# A nanobody against a fungal general stress protein

A single arginine projects from a loop of this binding site, in company with polar side chains, a few hydrophobic ones and a stretch of helix. The target is the general stress protein FMN-binding split barrel domain-containing protein from Agaricomycetes, and the sequence may cover only one domain of it. All structures and effects described here came from computation, not from experiment.

Target sequence: MSSTTNKSLDPYTEKAENNTHSPQEKIEGLHEIIKAAGSGMLVTRAADGHLHSRAMAPAGPHGASQVNLIFIANNSSHKFEEIQHDSHVNVSFYDVKTTNWASYAGTARITQDKDLIKKHWSSIISGYFGDLGDGIHKGNEHDPRVSIIEVIPEEIRYWVATSGAVGRTLQVAVGAATGKGAAPGELRTITKEEIQLTQGLLSKA

Starting nanobody: QVQLVESGGGLVQAGGSLRLSCAASGFTIGSGSPYWYRQAPGKEREWVAAIYRALGPIEYADSVKGRFTISRDNAKNTVYLQMNSLKPEDTAVYYCYVETEGRYWGQGTQVTVSA

Structure prediction before any mutation:
Amino acid sequence: MSSTTNKSLDPYTEKAENNTHSPQEKIEGLHEIIKAAGSGMLVTRAADGHLHSRAMAPAGPHGASQVNLIFIANNSSHKFEEIQHDSHVNVSFYDVKTTNWASYAGTARITQDKDLIKKHWSSIISGYFGDLGDGIHKGNEHDPRVSIIEVIPEEIRYWVATSGAVGRTLQVAVGAATGKGAAPGELRTITKEEIQLTQGLLSKA
Amino acid sequence: QVQLVESGGGLVQAGGSLRLSCAASGFTIGSGSPYWYRQAPGKEREWVAAIYRALGPIEYADSVKGRFTISRDNAKNTVYLQMNSLKPEDTAVYYCYVETEGRYWGQGTQVTVSA
């Protein structure tokens, strides 16, 4: 059964879609977008049904094949309650310099797993917490306030522009003049199946 | 205006019990992580217990584990510290602290445990 059997794409998107890359090559391209964007917008659903978003800087992925997003935050934050209520989230990244973007559709889980915190900890993160002056809550990786929001993607889509903004405008104008759709970039999908293959079927965490 | 008011302190004999209350106004107690601290005369302020909002783990200082219980009642907008099997070394001013986006302290309530 093909994952593309219900595809309904406009000509612009259809031409830009590219399925020739290996899953690892697509993960590498994704990592470049996350790094370049620096921050993503985490969208959570409140109990009243409204969607709330805020900028967050990811602490991961770190591993070359890792797709899960890691955010380290103070567990007193309001977003934790929303995730506990409805774990479905989206994270989007946008790089203003290139117009590249990425979108994570998936679920979030909250954990204080010490190995996961240690793997993704950096000294910059301590500034998010402050020291409470009690010898316990020092803002280090062992501080009980430290919690992880791990975003486990079901599907990742991202766009890689083939040229700068001026070049894309020209490609679109040529497409309109000739009657052919333009391809000013490349749309890549890391599917659920590809995620499962690269992360090992049924990840333990 | 945000305010935390502790109550329930007093004089109690060793082995006795007290229940401290911390009533919040100006914000919802469930929107943050409540803590209890204490400070004995001539000593530094000491962390006693906390309820961490995410994952709801409840943690205690080793010196009070098994004897003290922190809890909250969101309907009454109040945090509690149930102190059992009190010892003279538990004598201190007890402070309620709540971390949200801000950091809020109560003014404290005196607990004195006599031999």

Residues are numbered sequentially along each chain, without an antibody numbering scheme. Every mutation was made in the nanobody, and each variant was compared with its parent, the best design up to that point.

In the starting model, CDR2 lay against the target's Asn75, its helix around His78 and its strand at Ile110, while CDR3 reached the target's Asn74 and Arg145. The framework also took part: the nanobody's Tyr37 hydrogen-bonded to the target's Asp134, and its Trp47 rested on Asp134, Ile136 and His137.

## Ser33Asn and Leu55Lys

Ser33 in CDR1 only grazed the target's Asn75 and Ser76, while Leu55 in CDR2 lay against the target's Ile110, Thr111 and Gln112. The variant was predicted to bind about as tightly as the parent, which was kept.

Asn33 hydrogen-bonded to the target's Asn75 and rested on Ser76. Lys55 made only glancing contact with Gln84 and Ile110, and the nanobody's Ala54 lost its backbone hydrogen bond to Asn75. The gain and the losses may have cancelled.

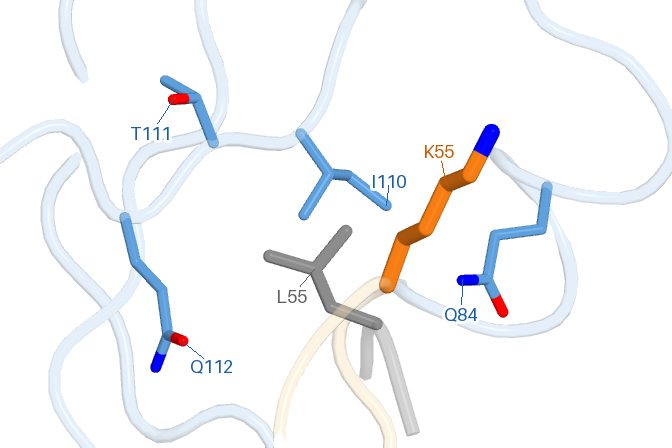
Leu55Lys beside the target's Gln84, Ile110, Thr111 and Gln112, with the old side chain in gray, the new one in orange and target residues in blue. Only one of the repeated predictions is pictured each time, with dashes for its possible hydrogen bonds; the text goes by what most predictions agree on, which may be fewer bonds.

## Tyr35Ala, Leu55Lys and Arg103Ala

Tyr35 in CDR1 covered the target's Leu132 and His137, and Leu55 sat on the Ile110 patch. Arg103 in CDR3 hydrogen-bonded to the backbone of the target's Phe129, close to the like-charged Arg145. The modelled interface deteriorated sharply, and the parent stayed.

No reliable binding pose emerged. Since Lys55 had been tolerated alongside Asn33, suspicion fell on the two alanines, perhaps especially on the loss of the aromatic ring at position 35.

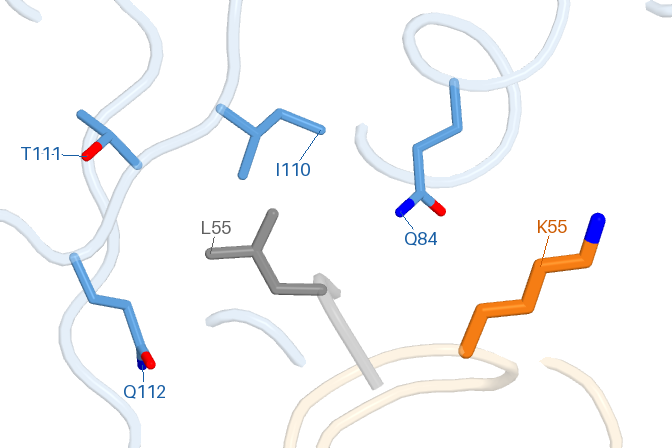
Leu55Lys laid onto the parent's pose, near the target's Gln84, Ile110, Thr111 and Gln112.

## Tyr35Ile, Leu55Asp and Arg103His

The same positions changed again: Tyr35 over the target's Leu132 and His137, Leu55 on Ile110, and Arg103 by the Phe129 backbone. Predicted binding was far weaker, so none of the mutations was retained.

The model could not place this variant with confidence. Isoleucine lacks tyrosine's flat face, and aspartate would put a charge against a partly hydrophobic patch. Either could have contributed, as could the histidine.

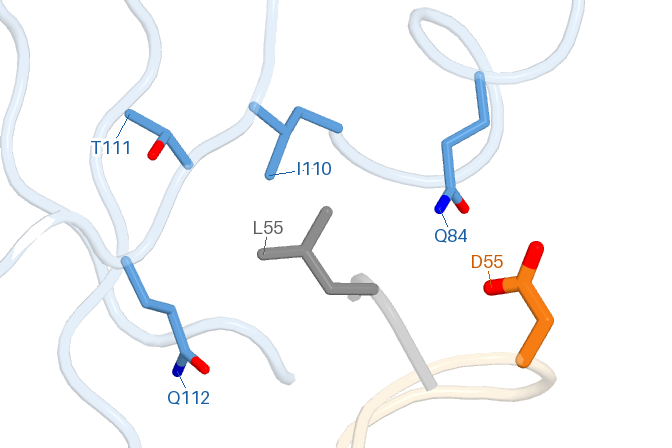
Leu55Asp superimposed on the parent's pose, with the target's Gln84, Ile110, Thr111 and Gln112.

## Ser31Leu, Ser33Asn and Pro57Arg

All three original residues were marginal to the interface. In CDR1, Ser31 brushed the target's Ser76, and Ser33 its Asn75 and Ser76, while Pro57 in CDR2 just reached its Gln112. This variant was predicted to bind more tightly and became the parent.

Leu31 settled against the target's His78, Asn33 again bonded to Asn75, and Arg57 hydrogen-bonded to Gln112. The backbone bond between the nanobody's Ala54 and Asn75 was again lost. Longer side chains apparently bridged gaps that the short ones had left, though their separate contributions were not resolved.

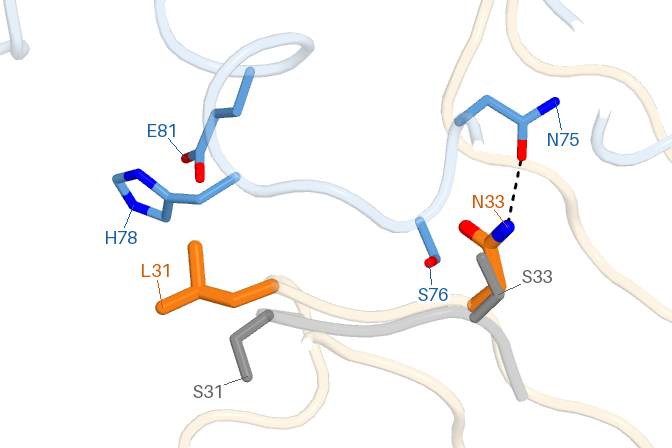
Ser33Asn and Ser31Leu with the target's Asn75, Ser76, His78 and Glu81.

## Arg53Gly and Arg103Asp

Arg53 in CDR2 formed a salt bridge with the target's Glu81 and a hydrogen bond to its Ser77 backbone. Arg103 still bonded to the Phe129 backbone near Arg145. The pair made the modelled interface much worse and was discarded.

There was no trustworthy pose to inspect. Aspartate might have been expected to suit the neighbourhood of the target's Arg145, but any such benefit did not rescue the variant. Removing the Arg53 salt bridge and loosening CDR2 with glycine was a plausible cause.

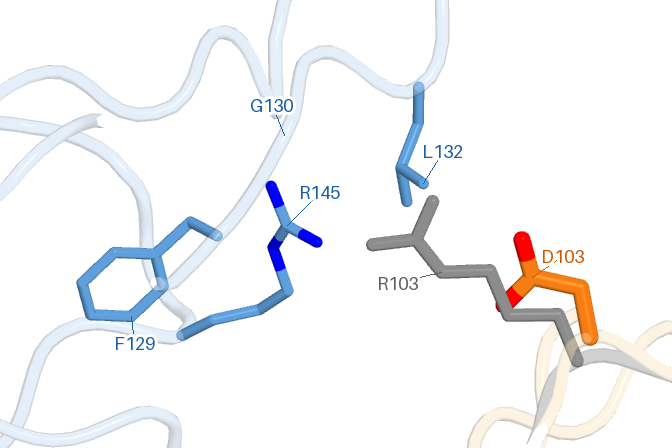
Arg103Asp laid onto the parent's pose, beside the target's Phe129, Gly130, Leu132 and Arg145.

## Leu55Asp, Glu99Ile and Thr100Ala

Leu55 lay on the target's Ile110 patch. In CDR3, Glu99 paired with the target's Arg145, hydrogen-bonded to Asn74 and touched Ser76, to which Thr100 made a backbone hydrogen bond. The variant was predicted to bind far more weakly, leaving the parent in place.

Its position on the target was uncertain. Isoleucine can supply neither the charge nor the hydrogen bond of Glu99, which could explain the loss, but Asp55 had also appeared in an earlier collapse.

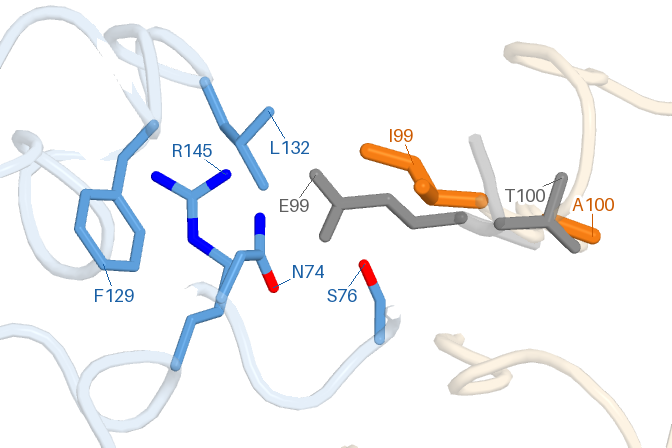
Glu99Ile and Thr100Ala overlaid on the parent's pose, with the target's Asn74, Ser76, Phe129, Leu132 and Arg145.

## Tyr35Phe and Tyr97Trp

Tyr35 and the CDR3 residue Tyr97 both leaned on the target's Leu132, and Tyr35 also met His137. The modelled interface was essentially unchanged in quality, and the parent was kept.

Phe35 held on to the target's His137 but not Leu132, while Trp97 stayed on Leu132. This surface seemed to accept different aromatic rings, with no evident need for either tyrosine hydroxyl.

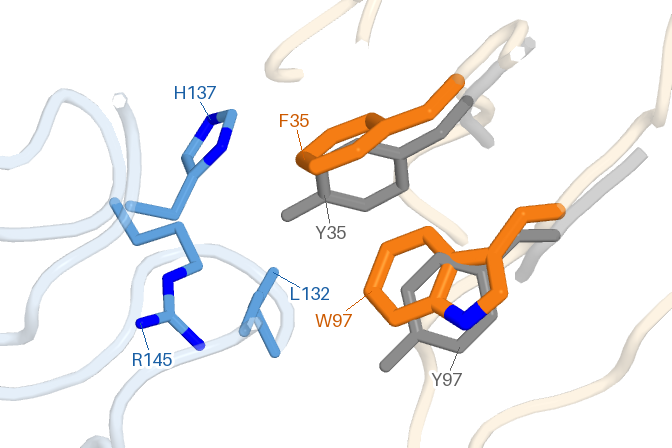
Tyr35Phe and Tyr97Trp next to the target's Leu132, His137 and Arg145.

## Arg57Phe and Glu99Gln

Arg57 hydrogen-bonded to the target's Gln112, and Glu99 engaged its Asn74, Ser76 and Arg145. Predicted binding fell steeply, and both mutations were dropped.

The nanobody no longer had a well-defined pose. Glutamine keeps the shape of glutamate but not its charge, so the result suggested that the salt bridge to the target's Arg145 mattered. Phenylalanine at position 57, unable to make the side-chain hydrogen bond, may have been responsible too.

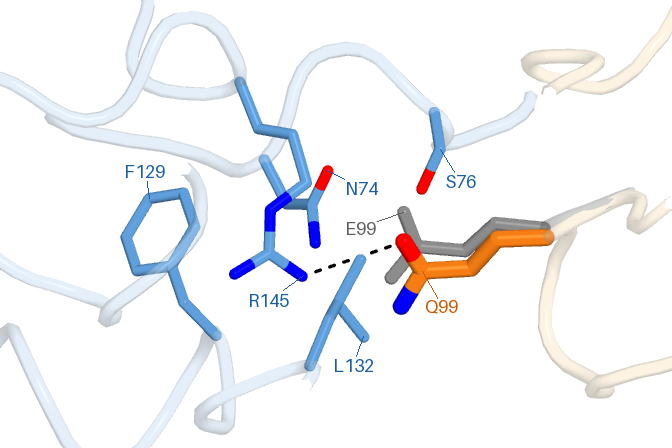
Glu99Gln with the target's Asn74, Ser76, Phe129, Leu132 and Arg145.

## Ile29Ser and Thr100Ser

Ile29 in CDR1 had no consistent contact with the target, and Thr100 bonded through its backbone to the target's Ser76. The modelled interface improved, and both serines were carried forward.

Ser29 lightly touched the target's His78, whereas Ser100 made no steady contact. Elsewhere in the nanobody, Tyr52 gained packing against Asn75, Arg53 gained it against Ser76 and Ser77, and Leu31 left His78. The serines' own contacts did not explain the gain, but the loops may have settled differently.

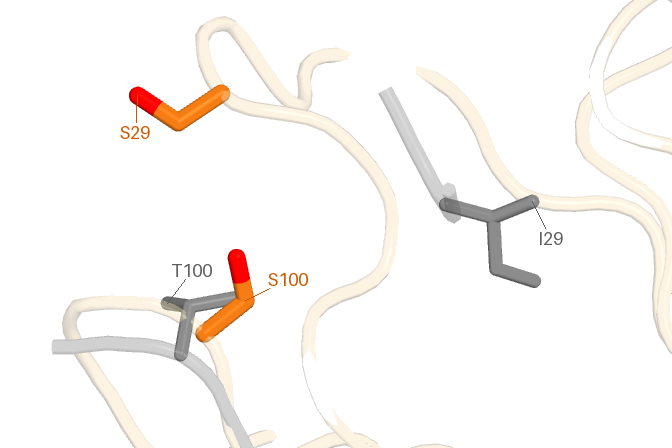
Ile29Ser and Thr100Ser, with the old binder laid onto the new pose and no target residue close enough to draw.

## Asn33Ile, Arg57Val and Tyr97Gln

Asn33 hydrogen-bonded to the target's Asn75 and touched Ser76. Arg57 bonded to Gln112 and now also lay along Pro144, while Tyr97 rested on Leu132. The variant was predicted to bind more weakly and was not adopted.

Ile33 fitted against the target's Asn75, Ser76 and Arg145 without a hydrogen bond. Val57 scarcely reached Gln112, Gln97 had no stable partner, and the nanobody's Arg103 moved from the Phe129 backbone to that of Leu132. The extra packing at position 33 probably could not repay the lost polar bonds and aromatic contact.

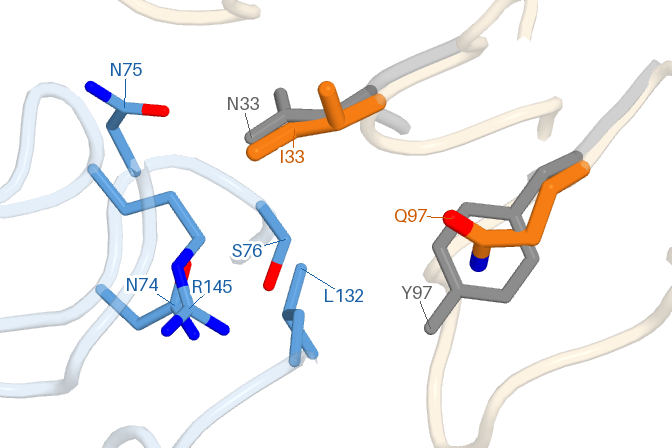
Asn33Ile and Tyr97Gln among the target's Asn74, Asn75, Ser76, Leu132 and Arg145.

## Ser29Asn, Asn33Arg and Arg53Val

Ser29 skimmed the target's His78, and Asn33 bonded to its Asn75. Arg53 stretched along the target's Ser76, Ser77 and His78, bonding to the Ser76 backbone and pairing with Glu81. A large deterioration of the modelled interface followed, so the parent remained.

No dependable pose was found. As with glycine earlier, valine at position 53 removed the partner of the target's Glu81. Arg33 may also have brought unwelcome bulk and positive charge near the target's Arg145.

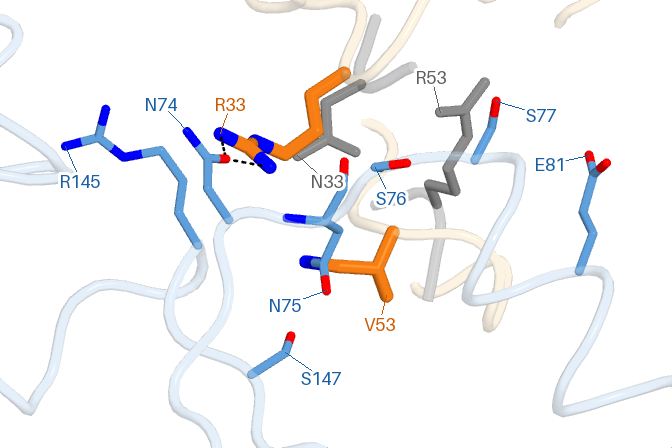
Arg53Val and Asn33Arg with the target's Asn74, Asn75, Ser76, Ser77, Glu81, Arg145 and Ser147.

## Gly32Phe, Asn33Gly and Tyr52Leu

Gly32 in CDR1 was just within reach of the target's Ser76, and Asn33 bonded to Asn75. Tyr52 in CDR2 nestled among the target's Asn75, His137, Pro144 and Arg145 and hydrogen-bonded to His137. This combination was predicted to bind much more weakly and was set aside.

The model gave no convincing placement. Leucine offers neither the ring nor the hydroxyl of Tyr52, but exchanging small and large residues in CDR1 could have been just as disruptive.

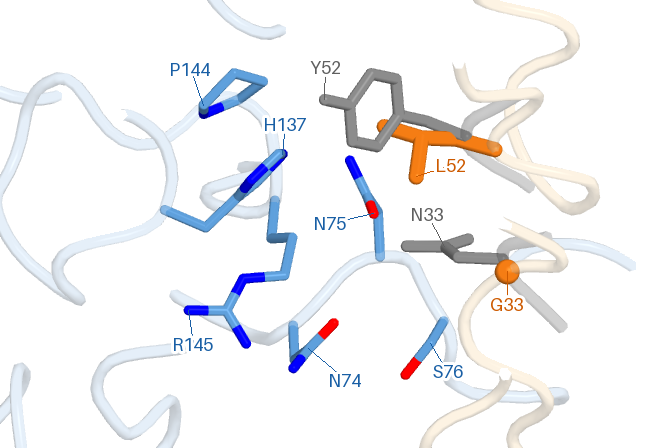
Tyr52Leu and Asn33Gly laid onto the parent's pose, near the target's Asn74, Asn75, Ser76, His137, Pro144 and Arg145.

## Ala54Val, Glu59Asp and Arg103Gln

In CDR2, Ala54 touched the target's Asn75 and Phe80, and Glu59 had no steady contact. Arg103 bonded to the target's Phe129 backbone and lay on Leu132, still close to Arg145. Tighter binding was predicted, and the variant became the parent.

Val54 kept alanine's contacts and added the target's Ile110, while Asp59 and Gln103 only brushed Pro144 and Leu132, respectively. The nanobody's Arg53 shifted away from Ser76, gaining a hydrogen bond to His78 and a backbone bond to Gln84, and Tyr52 lost its packing on His137.

Better filling of a hydrophobic hollow and relief of charge repulsion were both plausible reasons. The result also showed that arginine was dispensable at position 103, at least in this background.

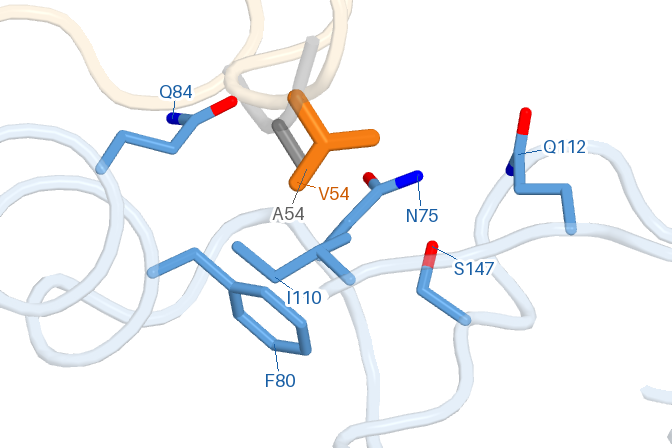
Ala54Val with the target's Asn75, Phe80, Gln84, Ile110, Gln112 and Ser147.

## Tyr52Ser and Val54Leu

Tyr52 hydrogen-bonded to the target's His137 and lay against Asn75, Pro144 and Arg145, while Val54 sat among Asn75, Phe80 and Ile110. The modelled interface deteriorated severely, and the parent was retained.

No pose could be assigned with confidence. Serine probably left a gap where the ring had been, echoing the Tyr52Leu variant, although leucine may also have overfilled the space at position 54.

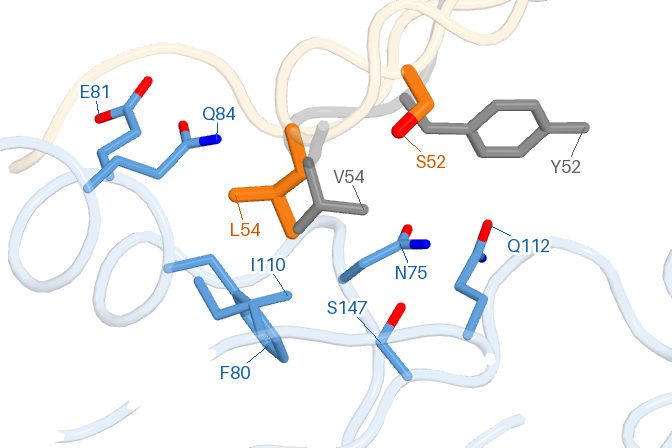
Val54Leu and Tyr52Ser with the target's Asn75, Phe80, Glu81, Gln84, Ile110, Gln112 and Ser147.

## Leu55Lys, Arg57Lys and Asp59Glu

Leu55 rested on the target's Ile110 and Thr111 and bonded through its backbone to Gln84. Arg57 engaged Gln112 and Pro144, and Asp59 grazed Pro144. The variant was predicted to bind more weakly and was not kept.

Lys55 preserved the backbone bond but lost the packing, and Lys57 hardly met the target's Gln112. Glu59 behaved like aspartate, and the nanobody's Arg53 regained a bond to the Ser76 backbone. Positive charge alone apparently did not replace arginine's broad guanidinium group, though the lost leucine contacts may have shared the blame.

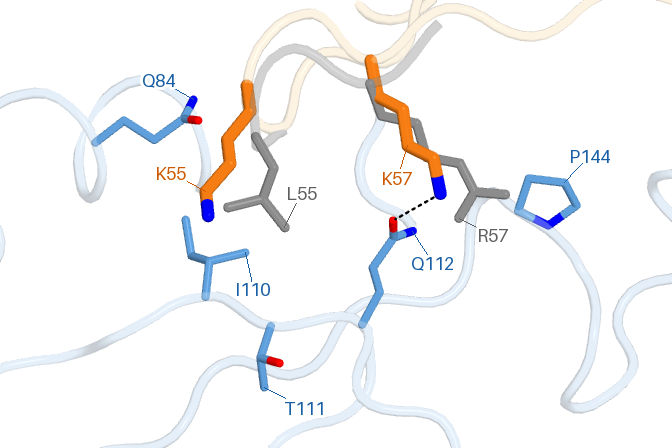
Leu55Lys and Arg57Lys beside the target's Gln84, Ile110, Thr111, Gln112 and Pro144.

## The final design

The best design carried Ile29Ser, Ser31Leu, Ser33Asn, Ala54Val, Pro57Arg, Glu59Asp, Thr100Ser and Arg103Gln. It was predicted to bind far more tightly than the starting nanobody, with a confidently modelled interface in which Ser29 also made a backbone hydrogen bond to the target's His78.

Final nanobody: QVQLVESGGGLVQAGGSLRLSCAASGFTSGLGNPYWYRQAPGKEREWVAAIYRVLGRIDYADSVKGRFTISRDNAKNTVYLQMNSLKPEDTAVYYCYVESEGQYWGQGTQVTVSA

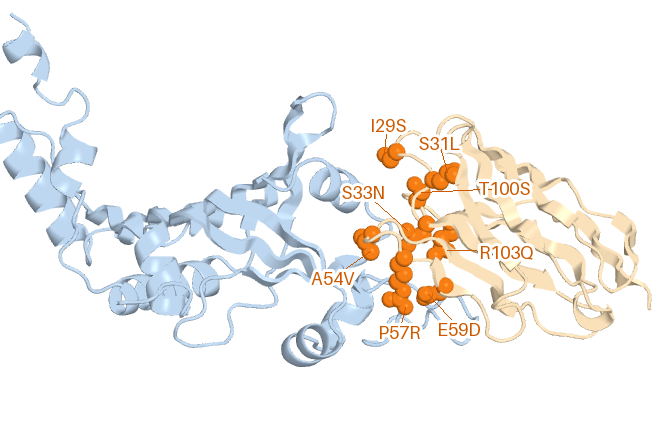
The final complex, with the target in pale blue, the nanobody in pale orange and side chains that differ from the start as orange spheres.

## What the target wants from a binder

The predictions favored two complementary charges on the nanobody: Arg53 for the target's Glu81, and Glu99 for its Arg145 and Asn74. They also favored Tyr52 between the target's His137, Pro144 and Arg145. Every variant that replaced one of these lost its confident pose, although each carried other mutations too.

Around this core, the models preferred a compact hydrophobic residue such as valine at position 54, facing the target's Phe80 and Ile110, with leucine at 55. Asn33 and Arg57 supplied hydrogen bonds to the target's Asn75 and Gln112. Aromatic rings at 35 and 97 suited its Leu132 and His137 surface, and a neutral residue at 103 suited the vicinity of Arg145. The framework's Tyr37 and Trp47 covered the target's Asp134 loop but were never varied.

The predictions argued against removing either salt bridge, giving up the rings at 35 or 52, placing aspartate at 55, or replacing Arg57, with the caution that no mutation was tested alone.